User: How can a small helical binder cover exposed hydrocarbon on a protein while accommodating the charges and backbone groups around it? My target is the PTS IIA-like nitrogen regulatory protein PtsN from Psychromonas.

Target sequence: MKISTLLNKDSVFCKTPCTSKKGILEKISHIAAKKLNLEAQDLFESLIAREKIGSTGVGSGIAIPHVKISSELPATAIFLQCECAIDYDAYDGNKVDILFAIFVPEDLCKEYLSALSEISQKLLDKQFLRQLRSAQTNDELFELLTI

Starting binder, a 74-residue minibinder: SESIEEFIEIIKEIFRSPNVDDDEREKAMYLFFRYIILDFLKDNKGLEDEEKEIIKEELEEIREEIKEIIESLQ

In silico complex, binder last:
Amino acid sequence: MKISTLLNKDSVFCKTPCTSKKGILEKISHIAAKKLNLEAQDLFESLIAREKIGSTGVGSGIAIPHVKISSELPATAIFLQCECAIDYDAYDGNKVDILFAIFVPEDLCKEYLSALSEISQKLLDKQFLRQLRSAQTNDELFELLTI
Amino acid sequence: SESIEEFIEIIKEIFRSPNVDDDEREKAMYLFFRYIILDFLKDNKGLEDEEKEIIKEELEEIREEIKEIIESLQ
């Protein structure tokens, strides 16, 4: 299962303007709501509730906000590379400039597990992170994530 | 119990430790990333019982590996 099953070209954004943790989660919620035909406020509240359990800032400037969505909807990811790093309460004390947001239906097929494992390994590769952070267009960022 | 909150507290302790080296930090990041995803998916209705059991076993293994890291930093 490839990462491209989770991402479309219209779900990948480089040089996202700087904002707060709440601001970036709100932006993610609006993008996802439009793609999935859901209410942005409902997604935002779910993302905020997830963060209250413990930050999804996994380290090295990466956050992986995630929520469950209705079973009839496709698994969807949104990838943001921010213009500058933001305070995200990450446990390594670093600010976050890469967000990989994941919207997963309640009945997700097991094939998506391999795609999620693959991206987790890629995002730990320092050279790959440098490439992602150097992308100048959304298309470049998308091509890096899907190859 | 085996809560995500307990796992997060161990992760915080590892990342705050002055004794963690780069390899241990990268391993802890990998384990944390993987734990979050597996914990999120463990009760997914699209998984068969066998797959749920495999995820449960992997979560247990990750907990053991992270505890080994924290113990080595003492």

Expert: It has to fit both the shape and the chemistry of that surface. All structures and effects here are computed, and none is measured.

User: Tell me if K12R+I36R+N44A compromises binding.

Expert: Yes, predicted binding is severely compromised. Binder I36 rests on target I64, whereas arginine hydrogen-bonds to the target's S55 backbone and approaches the like charge of R50. Alanine at 44 gives up hydrogen bonds to the backbone of target P105, E106 and L108, while R12 keeps contact with target Y91. Repulsion or lost bonds could be responsible.

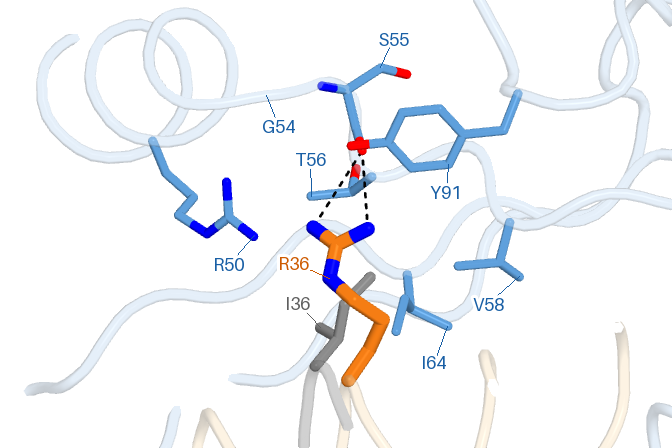
I36R near target R50, S55 and I64, with the old side chain gray, the new one orange and target residues blue. Only one of the repeated predictions is pictured each time, with dashes for its possible hydrogen bonds; a bond that most other predictions lack is treated as absent in the text.

User: Does I11H+F32E+G46Q hurt the binder's binding?

Expert: Yes, the prediction is far worse, with no reliable placement. Binder I11 and F32 both lie against target Y91, and F32 also meets V58, so polar replacements may suit that patch poorly. Losing the flexible glycine could also strain the binder's loop.

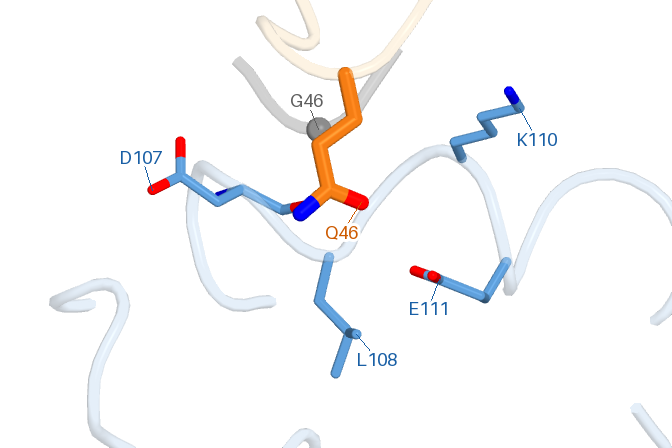
G46Q near target D107, L108 and K110.

User: If M29L+N44H were the only difference from the running best, would binding remain the same?

Expert: No, it is expected to decrease. In helix 2, leucine keeps target G59 and L124 but trades S60 for V58. Histidine preserves asparagine's backbone hydrogen bonds, though binder K45 slips off target D107. These small shifts don't clearly explain the loss.

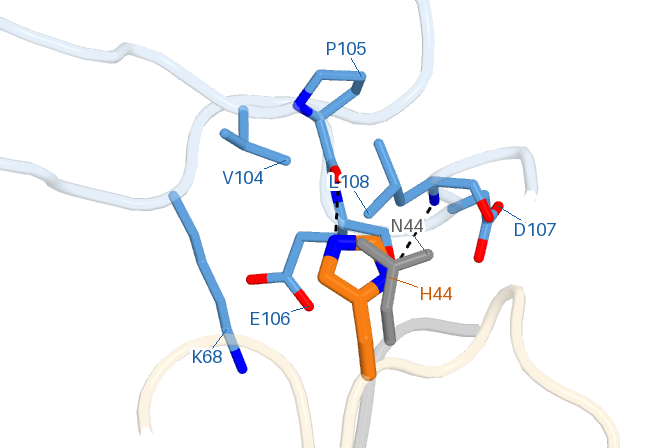
N44H beside target P105, E106, D107 and L108.

User: How does F40H+L41Q change affinity for the target?

Expert: It probably lowers it sharply, and no dependable complex is predicted. Binder F40 lies across the target's strand residues H66, V67, K68 and V104, and L41 meets target L108 and L113. Making both polar plausibly weakens a hydrophobic anchor.

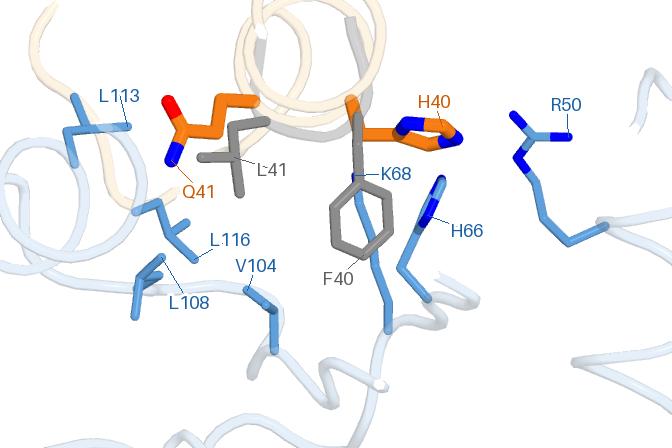
F40H+L41Q laid onto the earlier design's pose, near target H66, V104, L108 and L113.

User: Tell me if I37E+E51A compromises binding.

Expert: Yes, heavily, in the prediction. Binder 37 exchanges packing against target I64 and L116 for a hydrogen bond to S120, and alanine at 51 loses the salt bridge to target K110. One hydrogen bond may not repay stripping water from a carboxylate in such greasy surroundings.

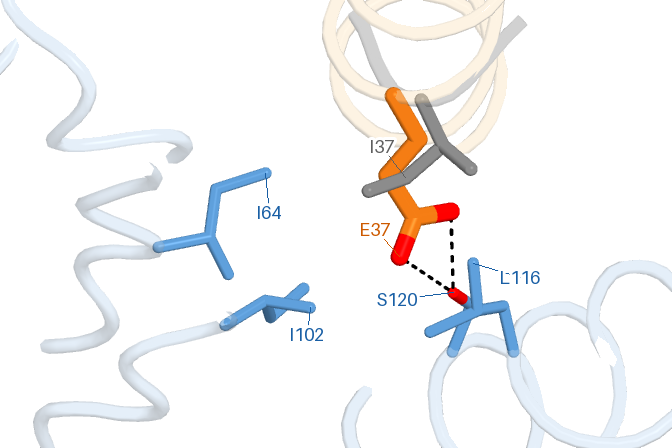
I37E among target I64, L116 and S120.

User: Does E5Q+E51R hurt binding?

Expert: Yes, predicted binding falls steeply, and the pose becomes uncertain. Binder E5 only grazes target I53, but E51 pairs with target K110. Arginine would turn that attraction into repulsion, a plausible cause.

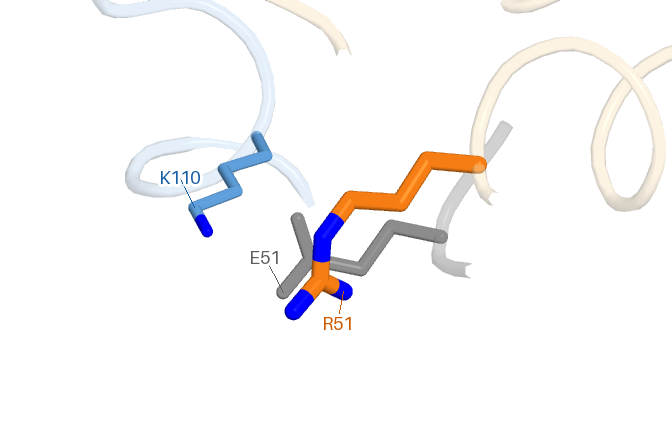
E51R beside target K110.

User: With I37L+F40I as the only difference, would binding remain the same?

Expert: No, modelled binding decreases. Leucine at 37 keeps target L116 but loses I64. Isoleucine at 40 keeps target H66 and V104 but loses V67 and K68, including the backbone hydrogen bond. Both remain hydrophobic, which suggests that shape and reach matter too.

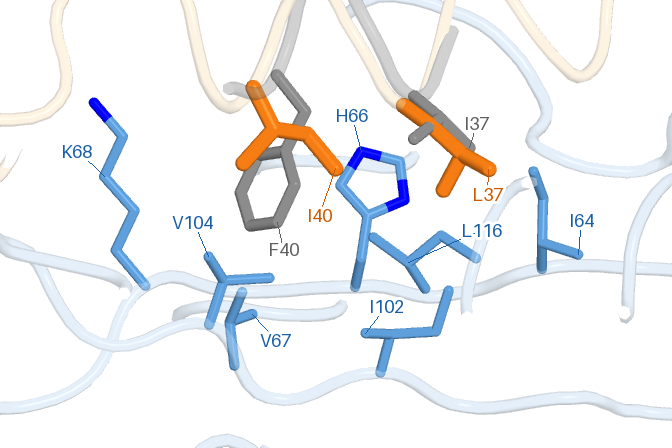
I37L+F40I near target I64, H66, K68, V104 and L116.

User: How does F33W+K45N+E51S change affinity?

Expert: It probably lowers it. Tryptophan adds target I62 and F100 to phenylalanine's contacts with V58, I64, S120 and L123, but binder I37 leaves target L116. The other substitutions remove salt bridges to target E106 and K110. Extra contact at 33 does not make up for the combined changes.

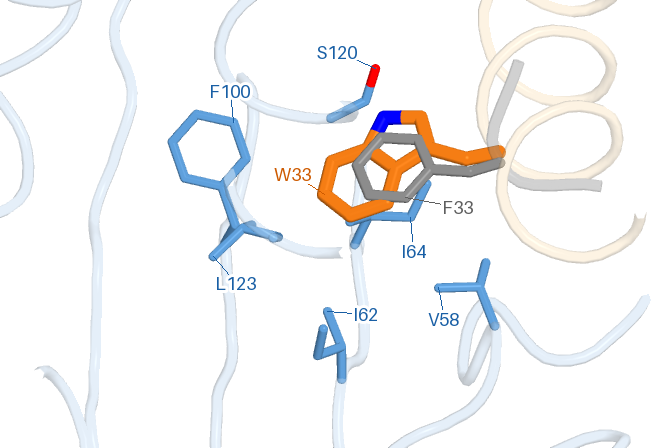
F33W among target V58, I62, I64, F100 and L123.

User: Tell me if E5A+F40Q+K45F compromises binding.

Expert: Yes, it is predicted to be far weaker, without a trustworthy pose. Glutamine removes the ring lying on target H66 and V104, and phenylalanine at 45 cannot form lysine's salt bridge to target E106. Either seems costlier than shortening the peripheral binder E5.

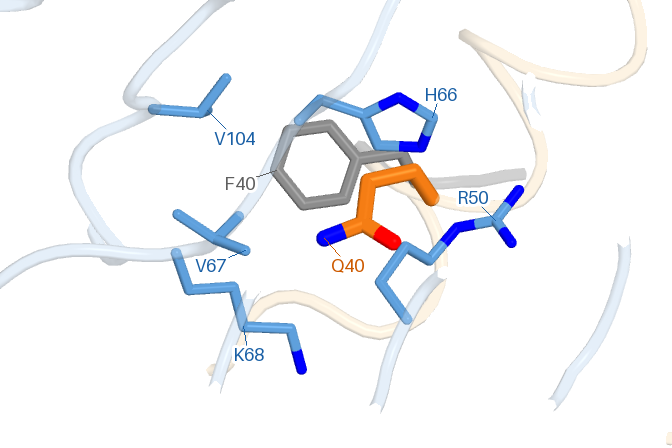
F40Q near target H66, V67, K68 and V104.

User: Does I11V+L41I+N44R hurt binding?

Expert: Yes, the prediction worsens. The shorter valine loses steady contact with target Y91, while I41 retains target L108 and L113. Arginine trades the backbone hydrogen bonds for a salt bridge to target E106, near the like charge of K68. Binder K45 loses its own bridge to E106, so the pairing merely changes hands.

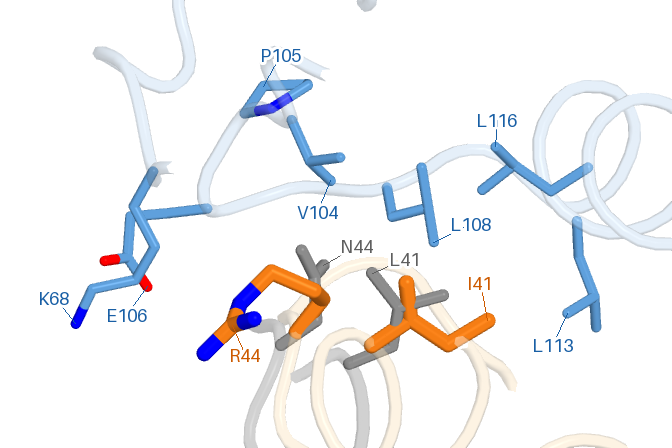
L41I+N44R near target K68, E106, L108 and L113.

User: If F32H+F33A+I36R were the only difference, would binding remain the same?

Expert: No, a large decrease is expected. H32 still contacts target V58 and Y91, adding a hydrogen bond to V58's backbone, while A33 retains only V58. Binder R36 again leaves target I64 and approaches R50. Its recurrence makes that repulsion a suspect, though it is not isolated.

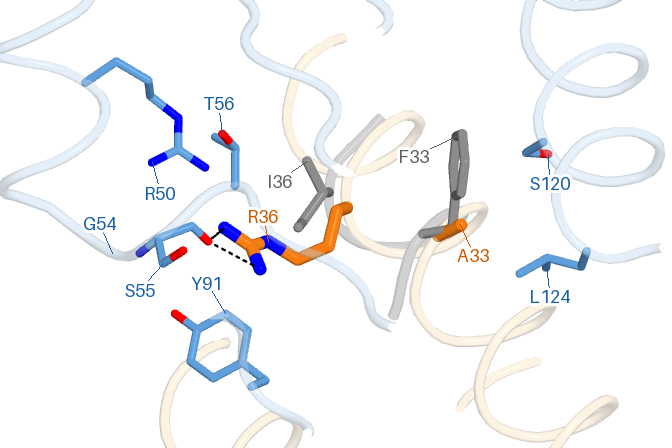
F33A+I36R near target R50, S55, S120 and L124.

User: How does F32H+E48D change affinity?

Expert: It probably raises it, and this mutant becomes the running best. Histidine keeps a flat ring against target V58 and Y91, while binder loop position 48 has no lasting target contact before or after. The contacts explain neither the gain nor which substitution supplies it.

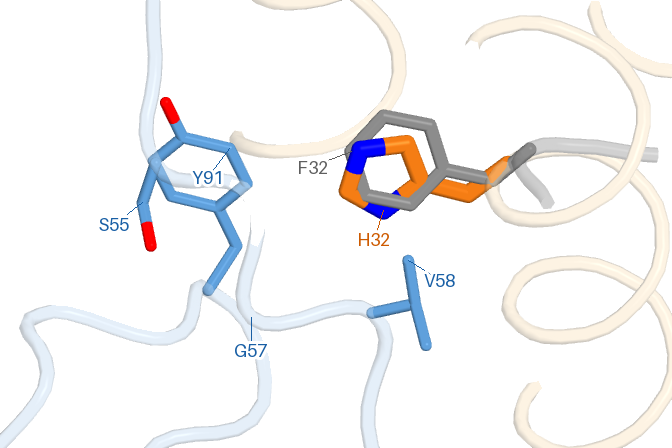
F32H beside target V58 and Y91.

User: Tell me if M29I+L41V+E51F compromises binding.

Expert: It doesn't; predicted binding strengthens, and all three carry forward. Binder 29 narrows its contacts from target V58, G59, S60 and L124 to G59, and 41 loses target V104 but keeps L113. In helix 3, F51 reaches target L113 as well as K110, which glutamate touches without a salt bridge in the preceding design. Covering leucine and lysine's hydrocarbon stem with a ring may outweigh the trimming elsewhere.

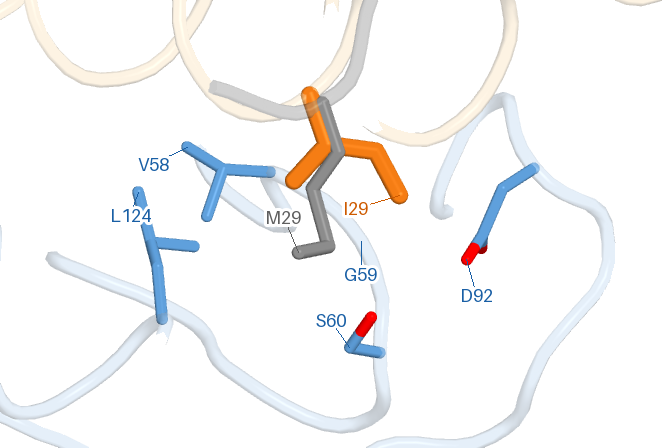
M29I near target V58, G59, S60 and L124.

User: Does K12R+N44A+I66L hurt binding?

Expert: No, predicted binding is essentially unchanged, and the running best stays. R12 still meets target Y91, and binder 66 stays off the interface. Alanine loses the backbone hydrogen bonds, but it and binder F40 and V41 now touch target C109, perhaps compensating. That points further toward I36R in the first mutant, although the backgrounds differ.

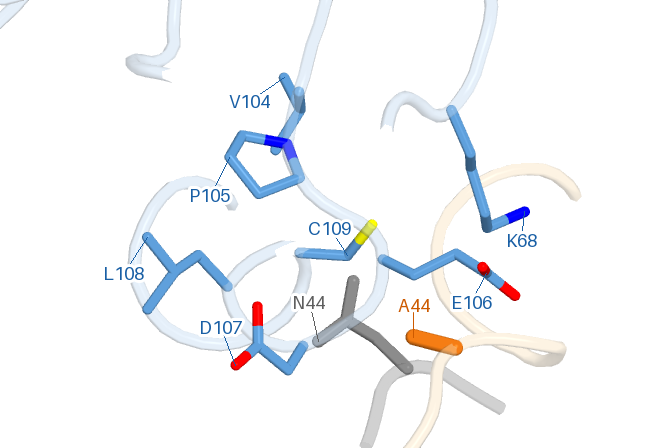
N44A near target P105, E106, L108 and C109.

User: With K12V+N44L+L47D as the only difference, would binding remain the same?

Expert: No, modelled binding drops greatly. V12 keeps target Y91. L44 presses against target K68, E106 and L108 without asparagine's hydrogen bonds, and D47 abandons leucine's contacts with target K110 and L113. Since alanine is tolerated at 44, leucine's bulk or the lost packing at 47 seems likelier than the missing bonds alone.

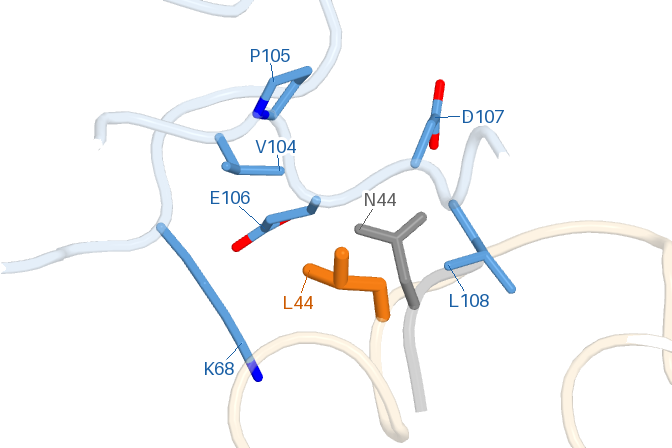
N44L beside target K68, E106 and L108.

User: How does I8L+Y30K+F33A change affinity?

Expert: It probably raises it, giving a new running best. L8 adds target I53 to Y91, and K30 keeps target L124. A33 gives up target I64, S120, L123 and L124, retaining V58. Meanwhile binder I36 moves from target I64 to H66, binder I37 gains target I119, and binder I55 gains target L113. The smaller residue may let the helices settle differently, but no substitution earns the credit alone.

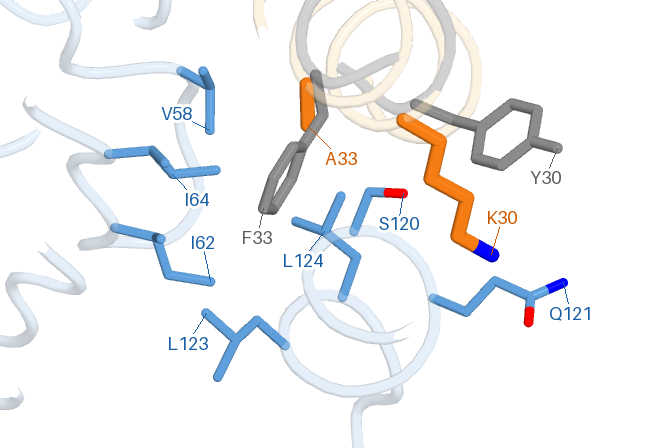
Y30K+F33A near target V58, I64, S120 and L124.

User: Tell me if F15L+F40Q+N44H compromises binding.

Expert: Yes, the predicted loss is large. L15 keeps target Y91 and D92, but Q40 holds only target H66, losing V67, K68 and V104. H44 now touches target K68 and V104 and, of the backbone hydrogen bonds, keeps only the one to P105. Losing the ring at 40 again looks costly.

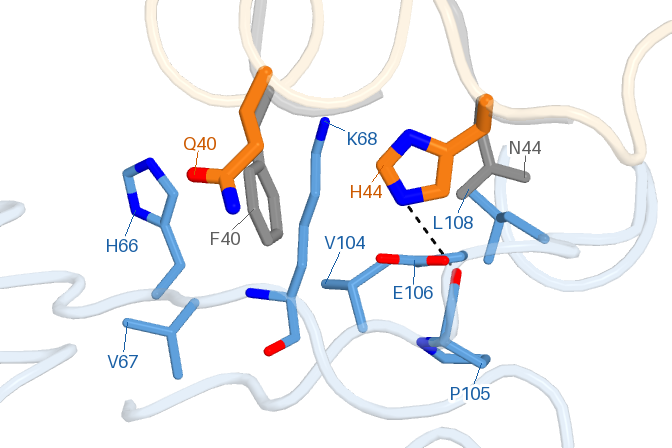
F40Q+N44H near target H66, K68, V104 and P105.

User: Does L8Y+H32L hurt binding?

Expert: Yes, according to the prediction. Tyrosine keeps target I53 and Y91, adding G54 and a hydrogen bond to R50, and L32 keeps target V58 and Y91. However, binder I36 loses target H66 and binder I37 loses target I119, so gains at the edge may disturb central packing.

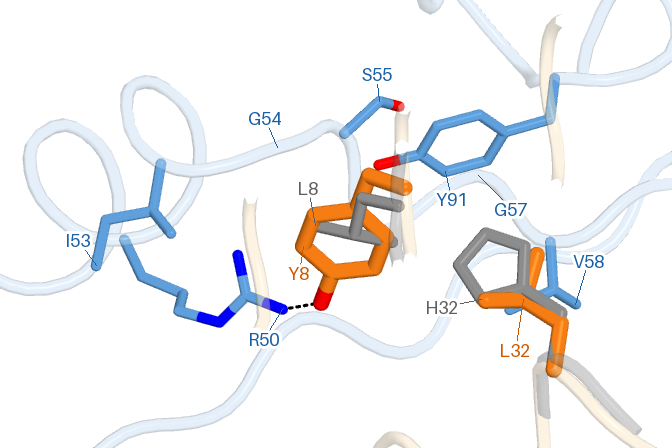
L8Y+H32L near target R50, I53, V58 and Y91.

User: If I11L+H32Q+I36P were the only difference, would binding remain the same?

Expert: No, it is expected to fall sharply, with no convincing pose. Binder I11 and H32 both meet target Y91, and I36 meets target H66. Proline lacks the backbone hydrogen a helix needs and could distort helix 2, though the other substitutions may contribute.

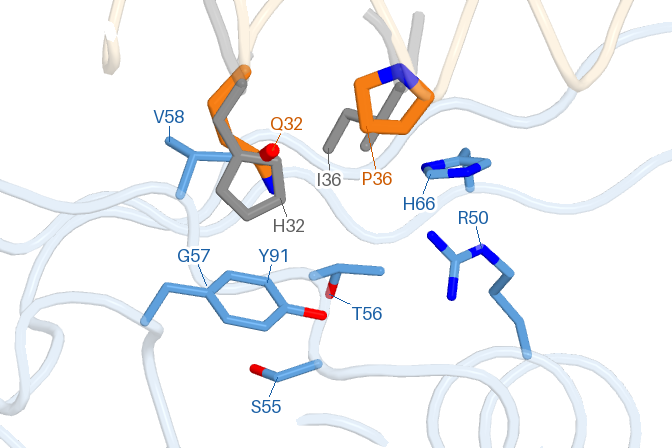
H32Q+I36P near target V58, H66 and Y91.

User: Which design is best overall?

Expert: The one carrying I8L+M29I+Y30K+H32 (from F32H), together with F33A+L41V+E48D+E51F. Its predicted binding is far better than the start's, with a confidently modelled interface.

Final sequence: SESIEEFLEIIKEIFRSPNVDDDEREKAIKLHARYIILDFVKDNKGLDDEFKEIIKEELEEIREEIKEIIESLQ

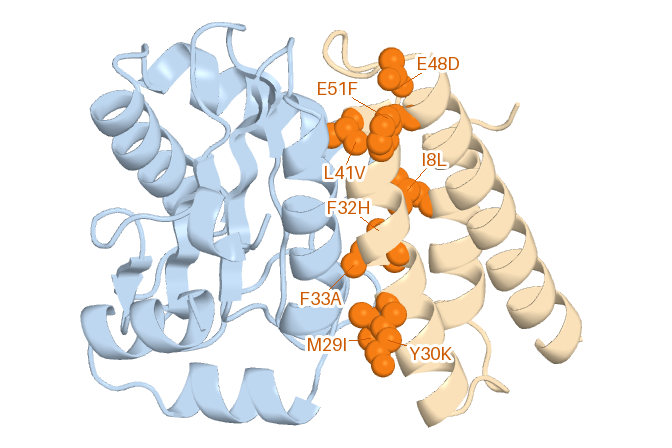
The final complex, with the target pale blue, the binder pale orange and side chains that differ from the start as orange spheres.

User: What does this target want from a binder?

Expert: The predictions favor a hydrophobic center on helix 2: phenylalanine at binder 40 over target H66, V67, K68 and V104, with isoleucines at 36 and 37, the latter against target L116 and I119. Around target Y91 and V58, they favor aliphatic residues at binder 8, 11 and 29 and rings at 15 and 32, while alanine can suffice at 33. Target K110 and L113 suit hydrophobic cover from binder L47 and F51. In the binder's loop, they favor a compact residue at 44, such as asparagine bonding to the target backbone, and lysine at 45 facing target E106.

They disfavor positive charge at binder 36 near target R50 or at 51 near target K110, acids at 32, 37 or 47, polar replacements at 40, larger residues at 44, and proline within helix 2. Because every mutant combines substitutions, each of these preferences is an inference.